Scientist: What is the target here, and where on it does the binder sit? These are the two chains, each numbered from its first residue.
Target, an RRM domain-containing protein from Trypanosoma: MSNRVCIRCPNSVSDEQALLRICSSFGDITDFSLLNSTSGSTTECAFQVEYEEAEDAVAAAGNMNGMEFDGSHLRVFVMRTGK
Starting design, an 81-residue minibinder: SLYDEVVRRGRELVAHMSEVNPDFDDKMLGDILGAMARRFRREARKRGMSPEEAERQIEQIKARLQELFDRLMAEAAAANQ

Here is the predicted structure of the unmutated complex.
Amino acid sequence: MSNRVCIRCPNSVSDEQALLRICSSFGDITDFSLLNSTSGSTTECAFQVEYEEAEDAVAAAGNMNGMEFDGSHLRVFVMRTGK
Amino acid sequence: SLYDEVVRRGRELVAHMSEVNPDFDDKMLGDILGAMARRFRREARKRGMSPEEAERQIEQIKARLQELFDRLMAEAAAANQ
Repeated sequence: MSNRVCIRCPNSVSDEQALLRICSSFGDITDFSLLNSTSGSTTECAFQVEYEEAEDAVAAAGNMNGMEFDGSHLRVFVMRTGK
Repeated sequence: SLYDEVVRRGRELVAHMSEVNPDFDDKMLGDILGAMARRFRREARKRGMSPEEAERQIEQIKARLQELFDRLMAEAAAANQ
């Protein structure tokens, strides 16, 4: 079970601290980083969040997927391990 | 104490989420409380608290945070009349 979550945002996020604060509601976070955009998607960004416990990552994804943030809806899913 | 710290942090979290997330509901609260319980058990074990006492305190914290959530939802409903 993965302890990492991917967050896709429709637009670039100007307030990363607000996003991080929401993420931290679901458990202790060990890493929060912007995922590499390989090129030119000007309409989305993606973040990786690593939680202390995998169960927290599952809970975060379940609650944050579809959540309204900055007038848009987040896409959030647990990242696969080992593939 | 660990209990007091977790209650204080939990109350701030519930109040903040209520202000910024119109979709904040009982299911989301339940998952937030689950994460709190997992963290509490981990810290309580490090501090030598028995599992029975840890579960007792977790249930008390959950009840207090649920009560706050219910109050905030009732206040929001009344304000929209």

Colleague: The RRM is a common fold best known for binding RNA, and this sequence may be only one domain of the full protein. The modelled site is mostly on the target's helices, with D28, E52 and E53 in loops and M67 on a strand. It has two characters. D28, E52, E53, E55 and D56 make an acidic area, while I22, F26, A59 and M67 offer nonpolar surface, with R21, S24, S25 and N63 adding polar groups. The starting binder answers with two helices. On helix 1, L13 meets S25 and H16 meets R21. On helix 2, M28, D31, I32 and A35 cover the F26 and N63 area, and R38, R39 and R42 face the acids. Every effect on binding we discuss comes from a structure prediction model, not from a laboratory test.

Scientist: Start with helix 1 and the mutation R9Y. The binder's R9 has no steady contact with the target. Does an aromatic ring there find something to hold?

Colleague: Hardly. The candidate is predicted to bind about as well as the starting design, which stays the running best. Y9 makes only a slight contact with the target's S24. Probably neither side chain matters much, because this position sits at the margin of the interface.

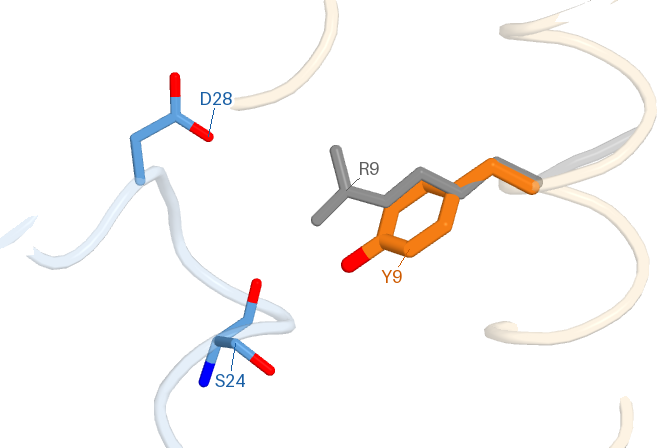
Close-up of R9Y, with the old side chain in gray, the new one in orange and the target's S24 and D28 in blue. Dashes in these pictures mark polar contacts in a single prediction; the discussion ignores those that don't recur across predictions.

Scientist: Now helix 2, with R42I. R42 forms salt bridges with the target's D28 and E53 and also lies against E53. What happens when a nonpolar, branched side chain takes over?

Colleague: The mutation is predicted to destabilize the complex severely, so the starting design remains the running best. The model finds no reliable placement for this candidate, so there are no new contacts to read. The likely reason is charge: isoleucine cannot pair with acids.

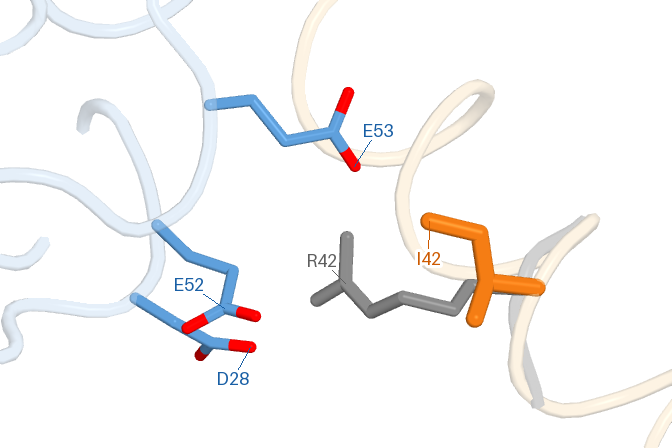
Close-up of R42I laid onto the earlier design's pose, with the target's D28, E52 and E53.

Scientist: What about R42M? It gives up the same salt bridges to D28 and E53, but methionine is long and flexible, closer to arginine in reach.

Colleague: That length doesn't rescue it. R42M comes out far behind in the prediction, again without a dependable pose, and the running best is unchanged. Together with R42I, this suggests that an uncharged side chain is a poor match for these acids, whatever its shape.

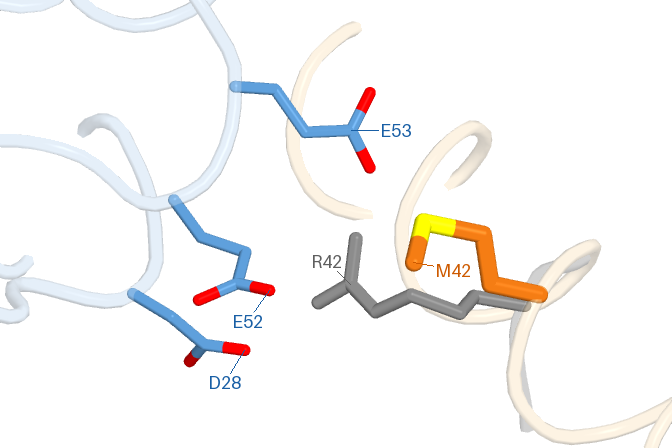
Close-up of R42M laid onto the earlier design's pose, with the target's D28, E52 and E53.

Scientist: Next is A35G, also on helix 2. A35 rests its small methyl group against the target's F26. Glycine removes that group, and it can also loosen a helix. Is that a loss?

Colleague: No, this candidate is predicted to bind better, and it becomes the running best. G35 keeps only faint contact with F26 and D56, and nearby R38 loses its salt bridge with E55 in this model. The listed contacts therefore don't explain the gain. One possibility is that the smaller residue lets the helix fit more comfortably here, but that is only an inference.

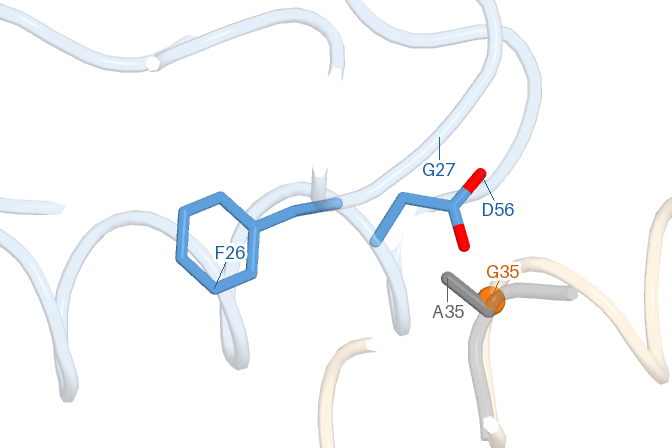
Close-up of A35G, with the target's F26, G27 and D56.

Scientist: With G35 in place, consider I32E. I32 sits on helix 2 against the target's S25 and F26. Would a negative charge be tolerated there?

Colleague: It is predicted to bind much worse, and the A35G design is kept. No trustworthy pose emerges, so E32 can't be assigned any contacts. A charged group facing the aromatic ring of F26, where a nonpolar one had been, is the probable problem.

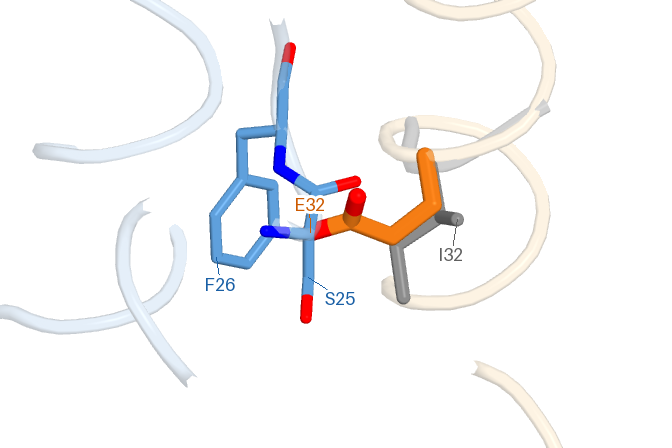
Close-up of I32E laid onto the earlier design's pose, with the target's F26 and S25.

Scientist: K27N looks milder. K27 is near the start of helix 2 and only grazes the target's N63. Asparagine is shorter and neutral, but still polar.

Colleague: Even so, the prediction puts it far behind, and the running best stands. The model gives no confident arrangement for N27. K27's weak contact can't account for so large a drop. The lost positive charge may matter in some less direct way, but the contacts don't show how.

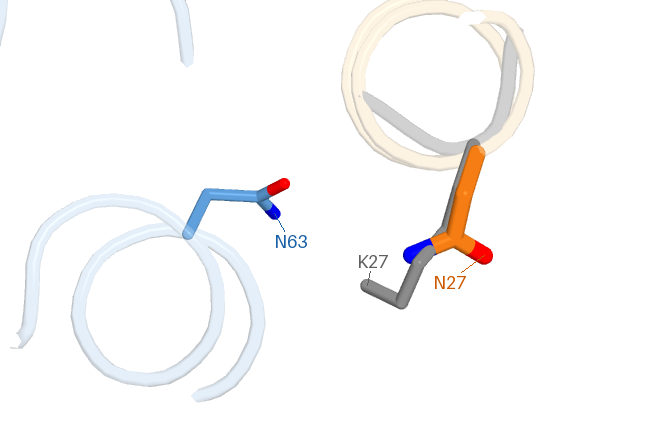
Close-up of K27N, with the target's N63.

Scientist: Back to helix 1 for H16F. H16 lies against the target's R21. Does a larger, fully nonpolar ring do the same job?

Colleague: Roughly, yes: the candidate comes out level with the running best, which is therefore kept. F16 still covers R21 and also reaches I22. Both residues are aromatic, which may be why the swap is tolerated, though the extra nonpolar contact brings no predicted gain.

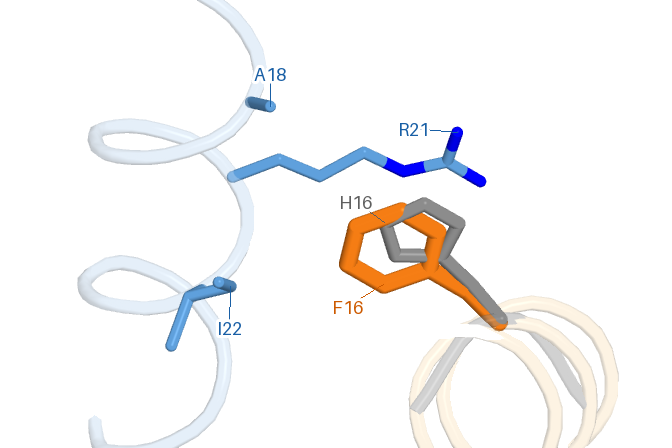
Close-up of H16F, with the target's A18, R21 and I22.

Scientist: M28I is on helix 2. In the running best, M28 lies against the target's F26 and N63. Isoleucine is also nonpolar, but shorter and branched close to the backbone.

Colleague: That mutation is predicted to destabilize the complex strongly, so M28 stays. No pose is reliable enough to show what I28 would touch. Isoleucine may fail to reach as methionine does, and it offers N63 nothing polar, but without a pose this remains a guess.

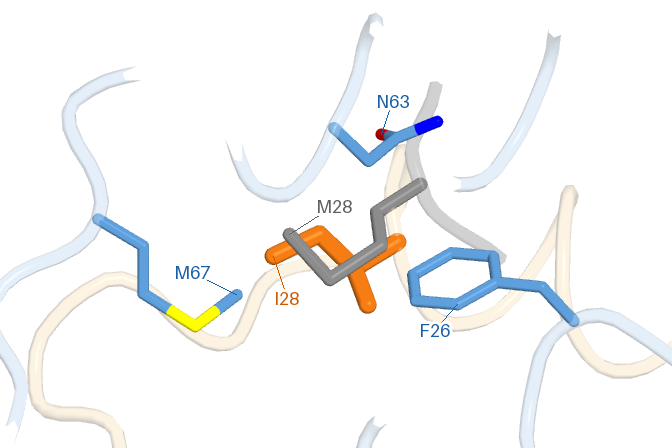
Close-up of M28I, with the target's F26, N63 and M67.

Scientist: Try H16L, then. H16 contacts R21, and phenylalanine has already been tested there. Leucine is nonpolar too, but has no ring.

Colleague: Here the model's answer is harsh: much worse predicted binding, no settled pose, and no change to the running best. Since F16 held level and L16 does not, being nonpolar is evidently not enough. The flat aromatic ring may be what suits the surface around R21.

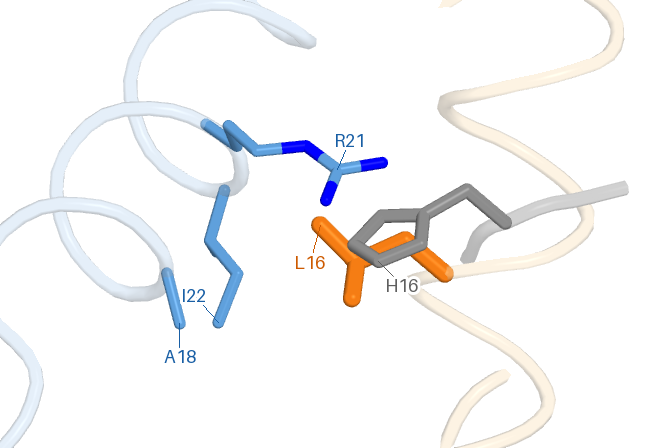
Close-up of H16L, with the target's A18, R21 and I22.

Scientist: Position 28 again, this time with M28T. Methionine's contacts are F26 and N63. Threonine is smaller and branched like isoleucine, but carries a hydroxyl group.

Colleague: M28T comes out ahead in the prediction and becomes the running best, now carrying A35G and M28T together. T28 forms a hydrogen bond with the target's N63 and lies against it, giving up F26. Elsewhere, the binder's M17 moves from I22 to F26, V20 takes up I22, and I32 lets go of S25. A polar partner for N63 is a plausible reason. Branching alone can't be the fault in I28, because threonine is branched too.

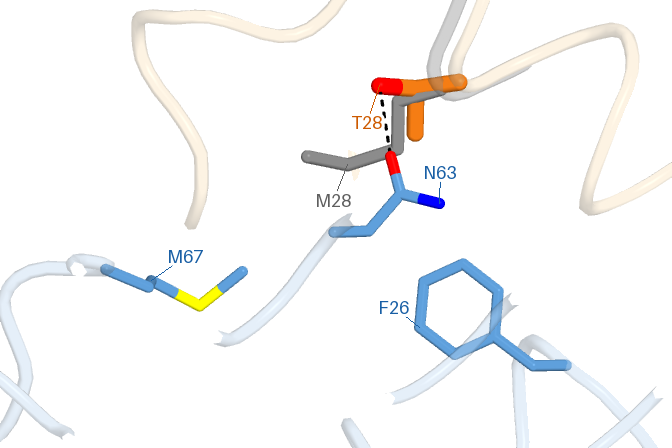
Close-up of M28T, with the target's F26, N63 and M67.

Scientist: D31 also serves N63, through a hydrogen bond, and it touches F26 and A59. What does D31F do, with a big ring in place of the acid?

Colleague: It is predicted to bind far worse, and the running best keeps D31. The model can't place the candidate with confidence. Phenylalanine can't replace the hydrogen bond to N63, and its bulk may not fit where aspartate did.

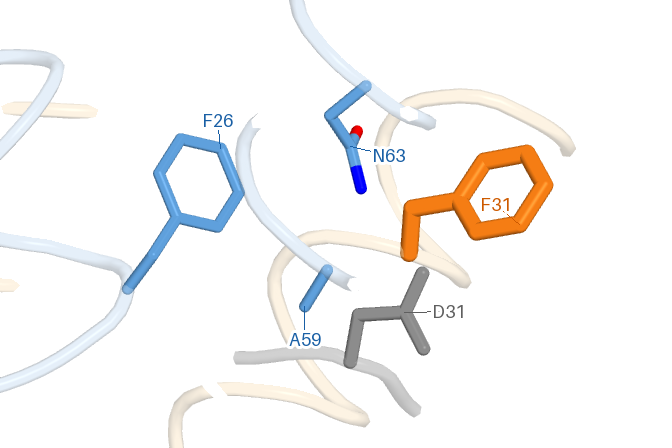
Close-up of D31F, with the target's F26, A59 and N63.

Scientist: H16D puts an acid opposite the target's R21, the residue H16 already touches. On charge alone, that sounds attractive.

Colleague: Yet the candidate falls far behind in the prediction, and H16 is retained. D16 still lies against R21, but the model shows no salt bridge. The contact list doesn't explain the size of the drop. The loss of the aromatic ring is a possible cause, in line with the result for leucine.

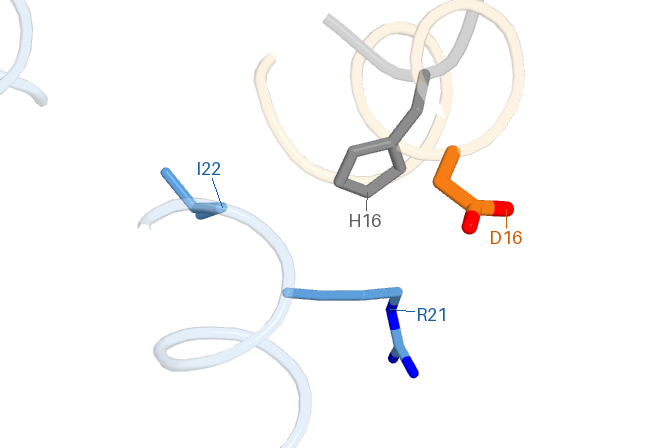
Close-up of H16D, with the target's R21 and I22.

Scientist: And H16P? It would again replace the side chain that rests on R21, this time with proline, in the middle of helix 1.

Colleague: Predicted binding is much weaker, so the running best is unchanged. P16 has no steady contact with the target, and M17 next to it loses F26. Proline disrupts helices, which probably disturbs more than this one side chain.

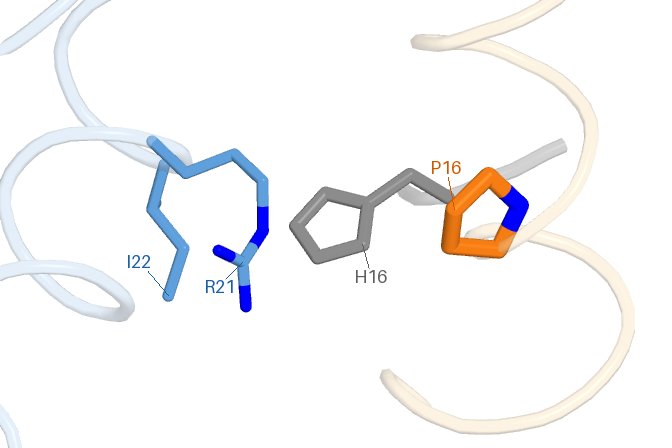
Close-up of H16P, with the target's R21 and I22.

Scientist: Return to the acidic area with R38F. R38 forms salt bridges with the target's E55 and D56 and lies along E53 and E55. Could a ring use F26 nearby instead?

Colleague: The prediction says no, by a wide margin, and R38 is kept. No dependable pose is found for F38. The simplest reading is that an uncharged ring abandons the acids that arginine was pairing with.

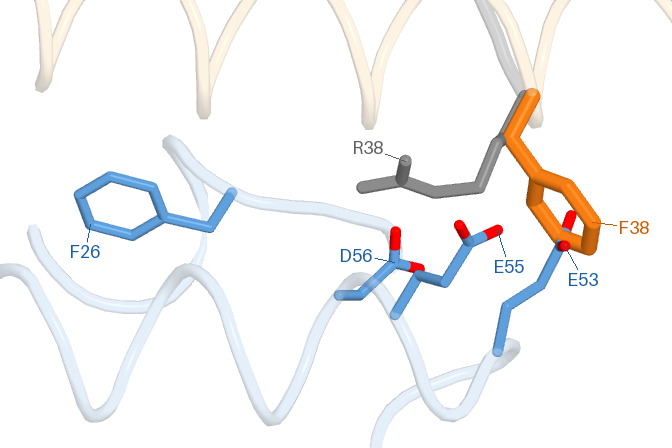
Close-up of R38F laid onto the earlier design's pose, with the target's F26, E53, E55 and D56.

Scientist: R42K keeps the positive charge. In the running best, R42 has salt bridges with D28 and E53 and lies against E52. Is lysine an adequate stand-in?

Colleague: Not according to the model, which rates it far worse, so R42 remains. K42 does form salt bridges, with E52 and E53, but the one with D28 is gone. R39 gains contact with G27, while M17 loses F26, V20 loses I22 and R38 loses E53. Charge by itself seems insufficient; arginine's larger charged group may be better at serving several acids at once.

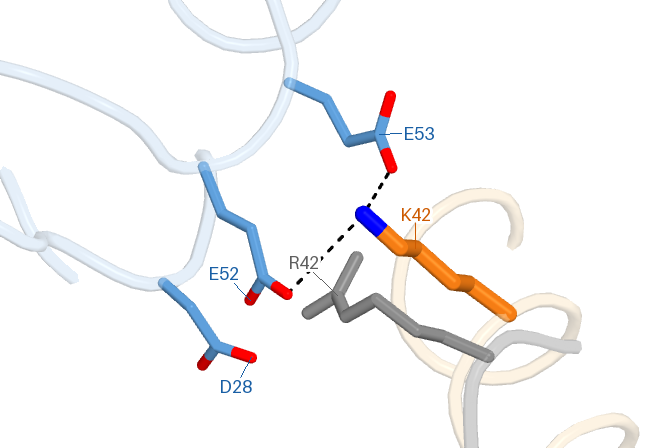
Close-up of R42K, with the target's D28, E52 and E53.

Scientist: H16F was level with an earlier running best. Does it behave the same now that T28 is present? H16 still rests on R21.

Colleague: No, this time it is predicted to bind worse, though not drastically, and H16 stays. F16 again covers R21 and I22. M17 shifts from F26 to I22 and S25, and I32 picks up S25. Perhaps the larger ring displaces M17 from the place it took alongside T28. The same mutation can score differently once its surroundings change.

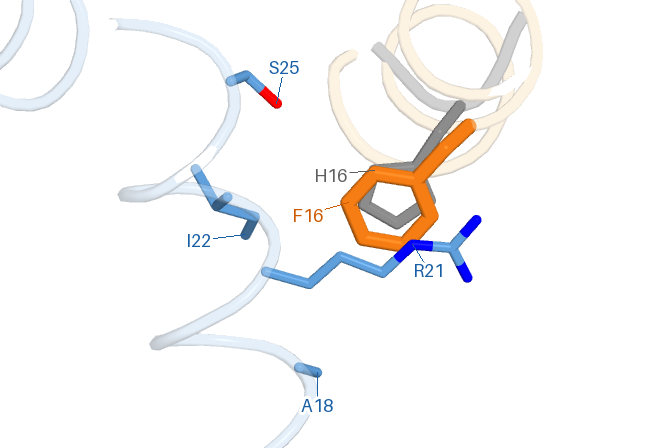
Close-up of H16F in the newer running best, with the target's A18, R21, I22 and S25.

Scientist: Consider I32L, a conservative change. I32 now lies against the target's F26 alone.

Colleague: The two are predicted to be about equal, so the running best is kept as it is. L32 touches both F26 and S25. Isoleucine and leucine are similar in size and both nonpolar, which fits the lack of any real difference.

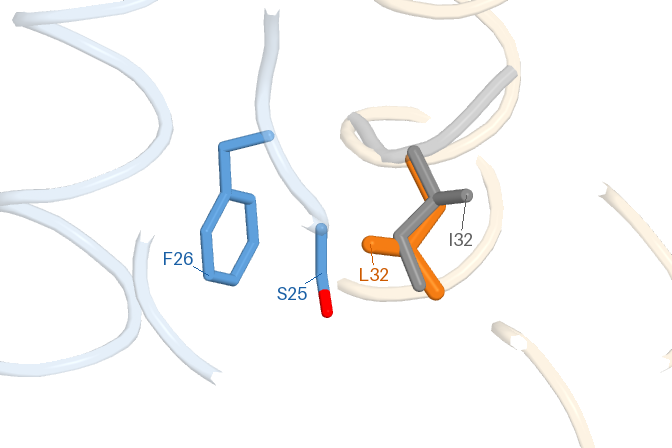
Close-up of I32L, with the target's S25 and F26.

Scientist: Then I32A asks whether size matters there. Alanine is nonpolar as well, but would leave much less to set against F26.

Colleague: Size does seem to matter: I32A is predicted to destabilize the complex greatly, and I32 is kept. A32 has only a weak contact with S25. F24 gains M67 and R38 gains a salt bridge with E53, but M17 loses F26, R38 no longer lies against E53, and R42 no longer lies against E52. The small side chain probably leaves F26 poorly covered.

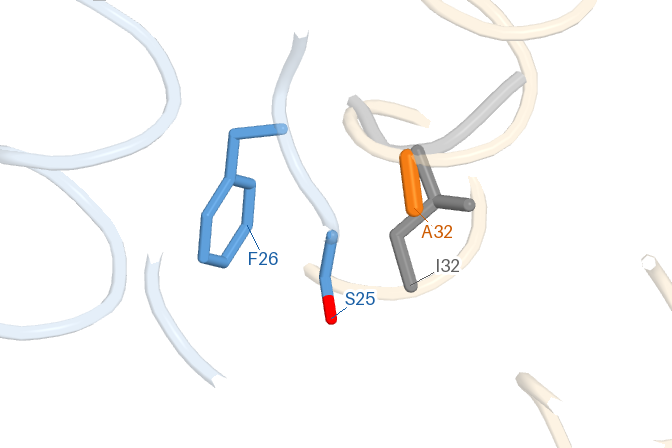
Close-up of I32A, with the target's S25 and F26.

Scientist: So which design finishes as the overall best, and how does it compare with the start?

Colleague: It is the one carrying A35G and M28T, and it is predicted to bind far better than the starting design.
Final design: SLYDEVVRRGRELVAHMSEVNPDFDDKTLGDILGGMARRFRREARKRGMSPEEAERQIEQIKARLQELFDRLMAEAAAANQ

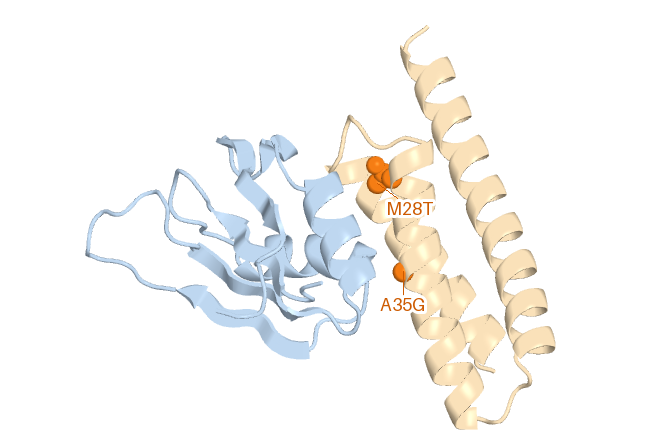
The whole final complex, with the target in pale blue, the binder in pale orange and the side chains that differ from the start as orange spheres.

Scientist: What does this target want from a binder, then?

Colleague: The predictions favor matching each part of the site with its own chemistry. Against the acids, they favor arginine. At 42, neutral side chains and even lysine fare much worse, and at 38 phenylalanine does too. R39 also pairs with D28, but it was never varied, so its importance is untested.

Against F26, position 32 wants a sizeable nonpolar side chain: isoleucine and leucine are equivalent, while alanine and glutamate fail. Near N63, polar groups look useful. T28 is favored over methionine, isoleucine is much worse, and D31 should not become phenylalanine.

Position 16, facing R21, favors histidine. Phenylalanine is tolerated in one setting and is worse in another, while leucine, aspartate and proline are all poor. Glycine at 35 is favored over alanine, though the contacts don't say why. K27 is best left alone as well, at least in place of asparagine, for reasons equally unclear. Position 9 seems indifferent to the one change tried.

The things to avoid are uncharged residues facing the acids, a charged or undersized one against F26, and proline within helix 1. It also pays to recheck a mutation after its neighbors change, as H16F shows.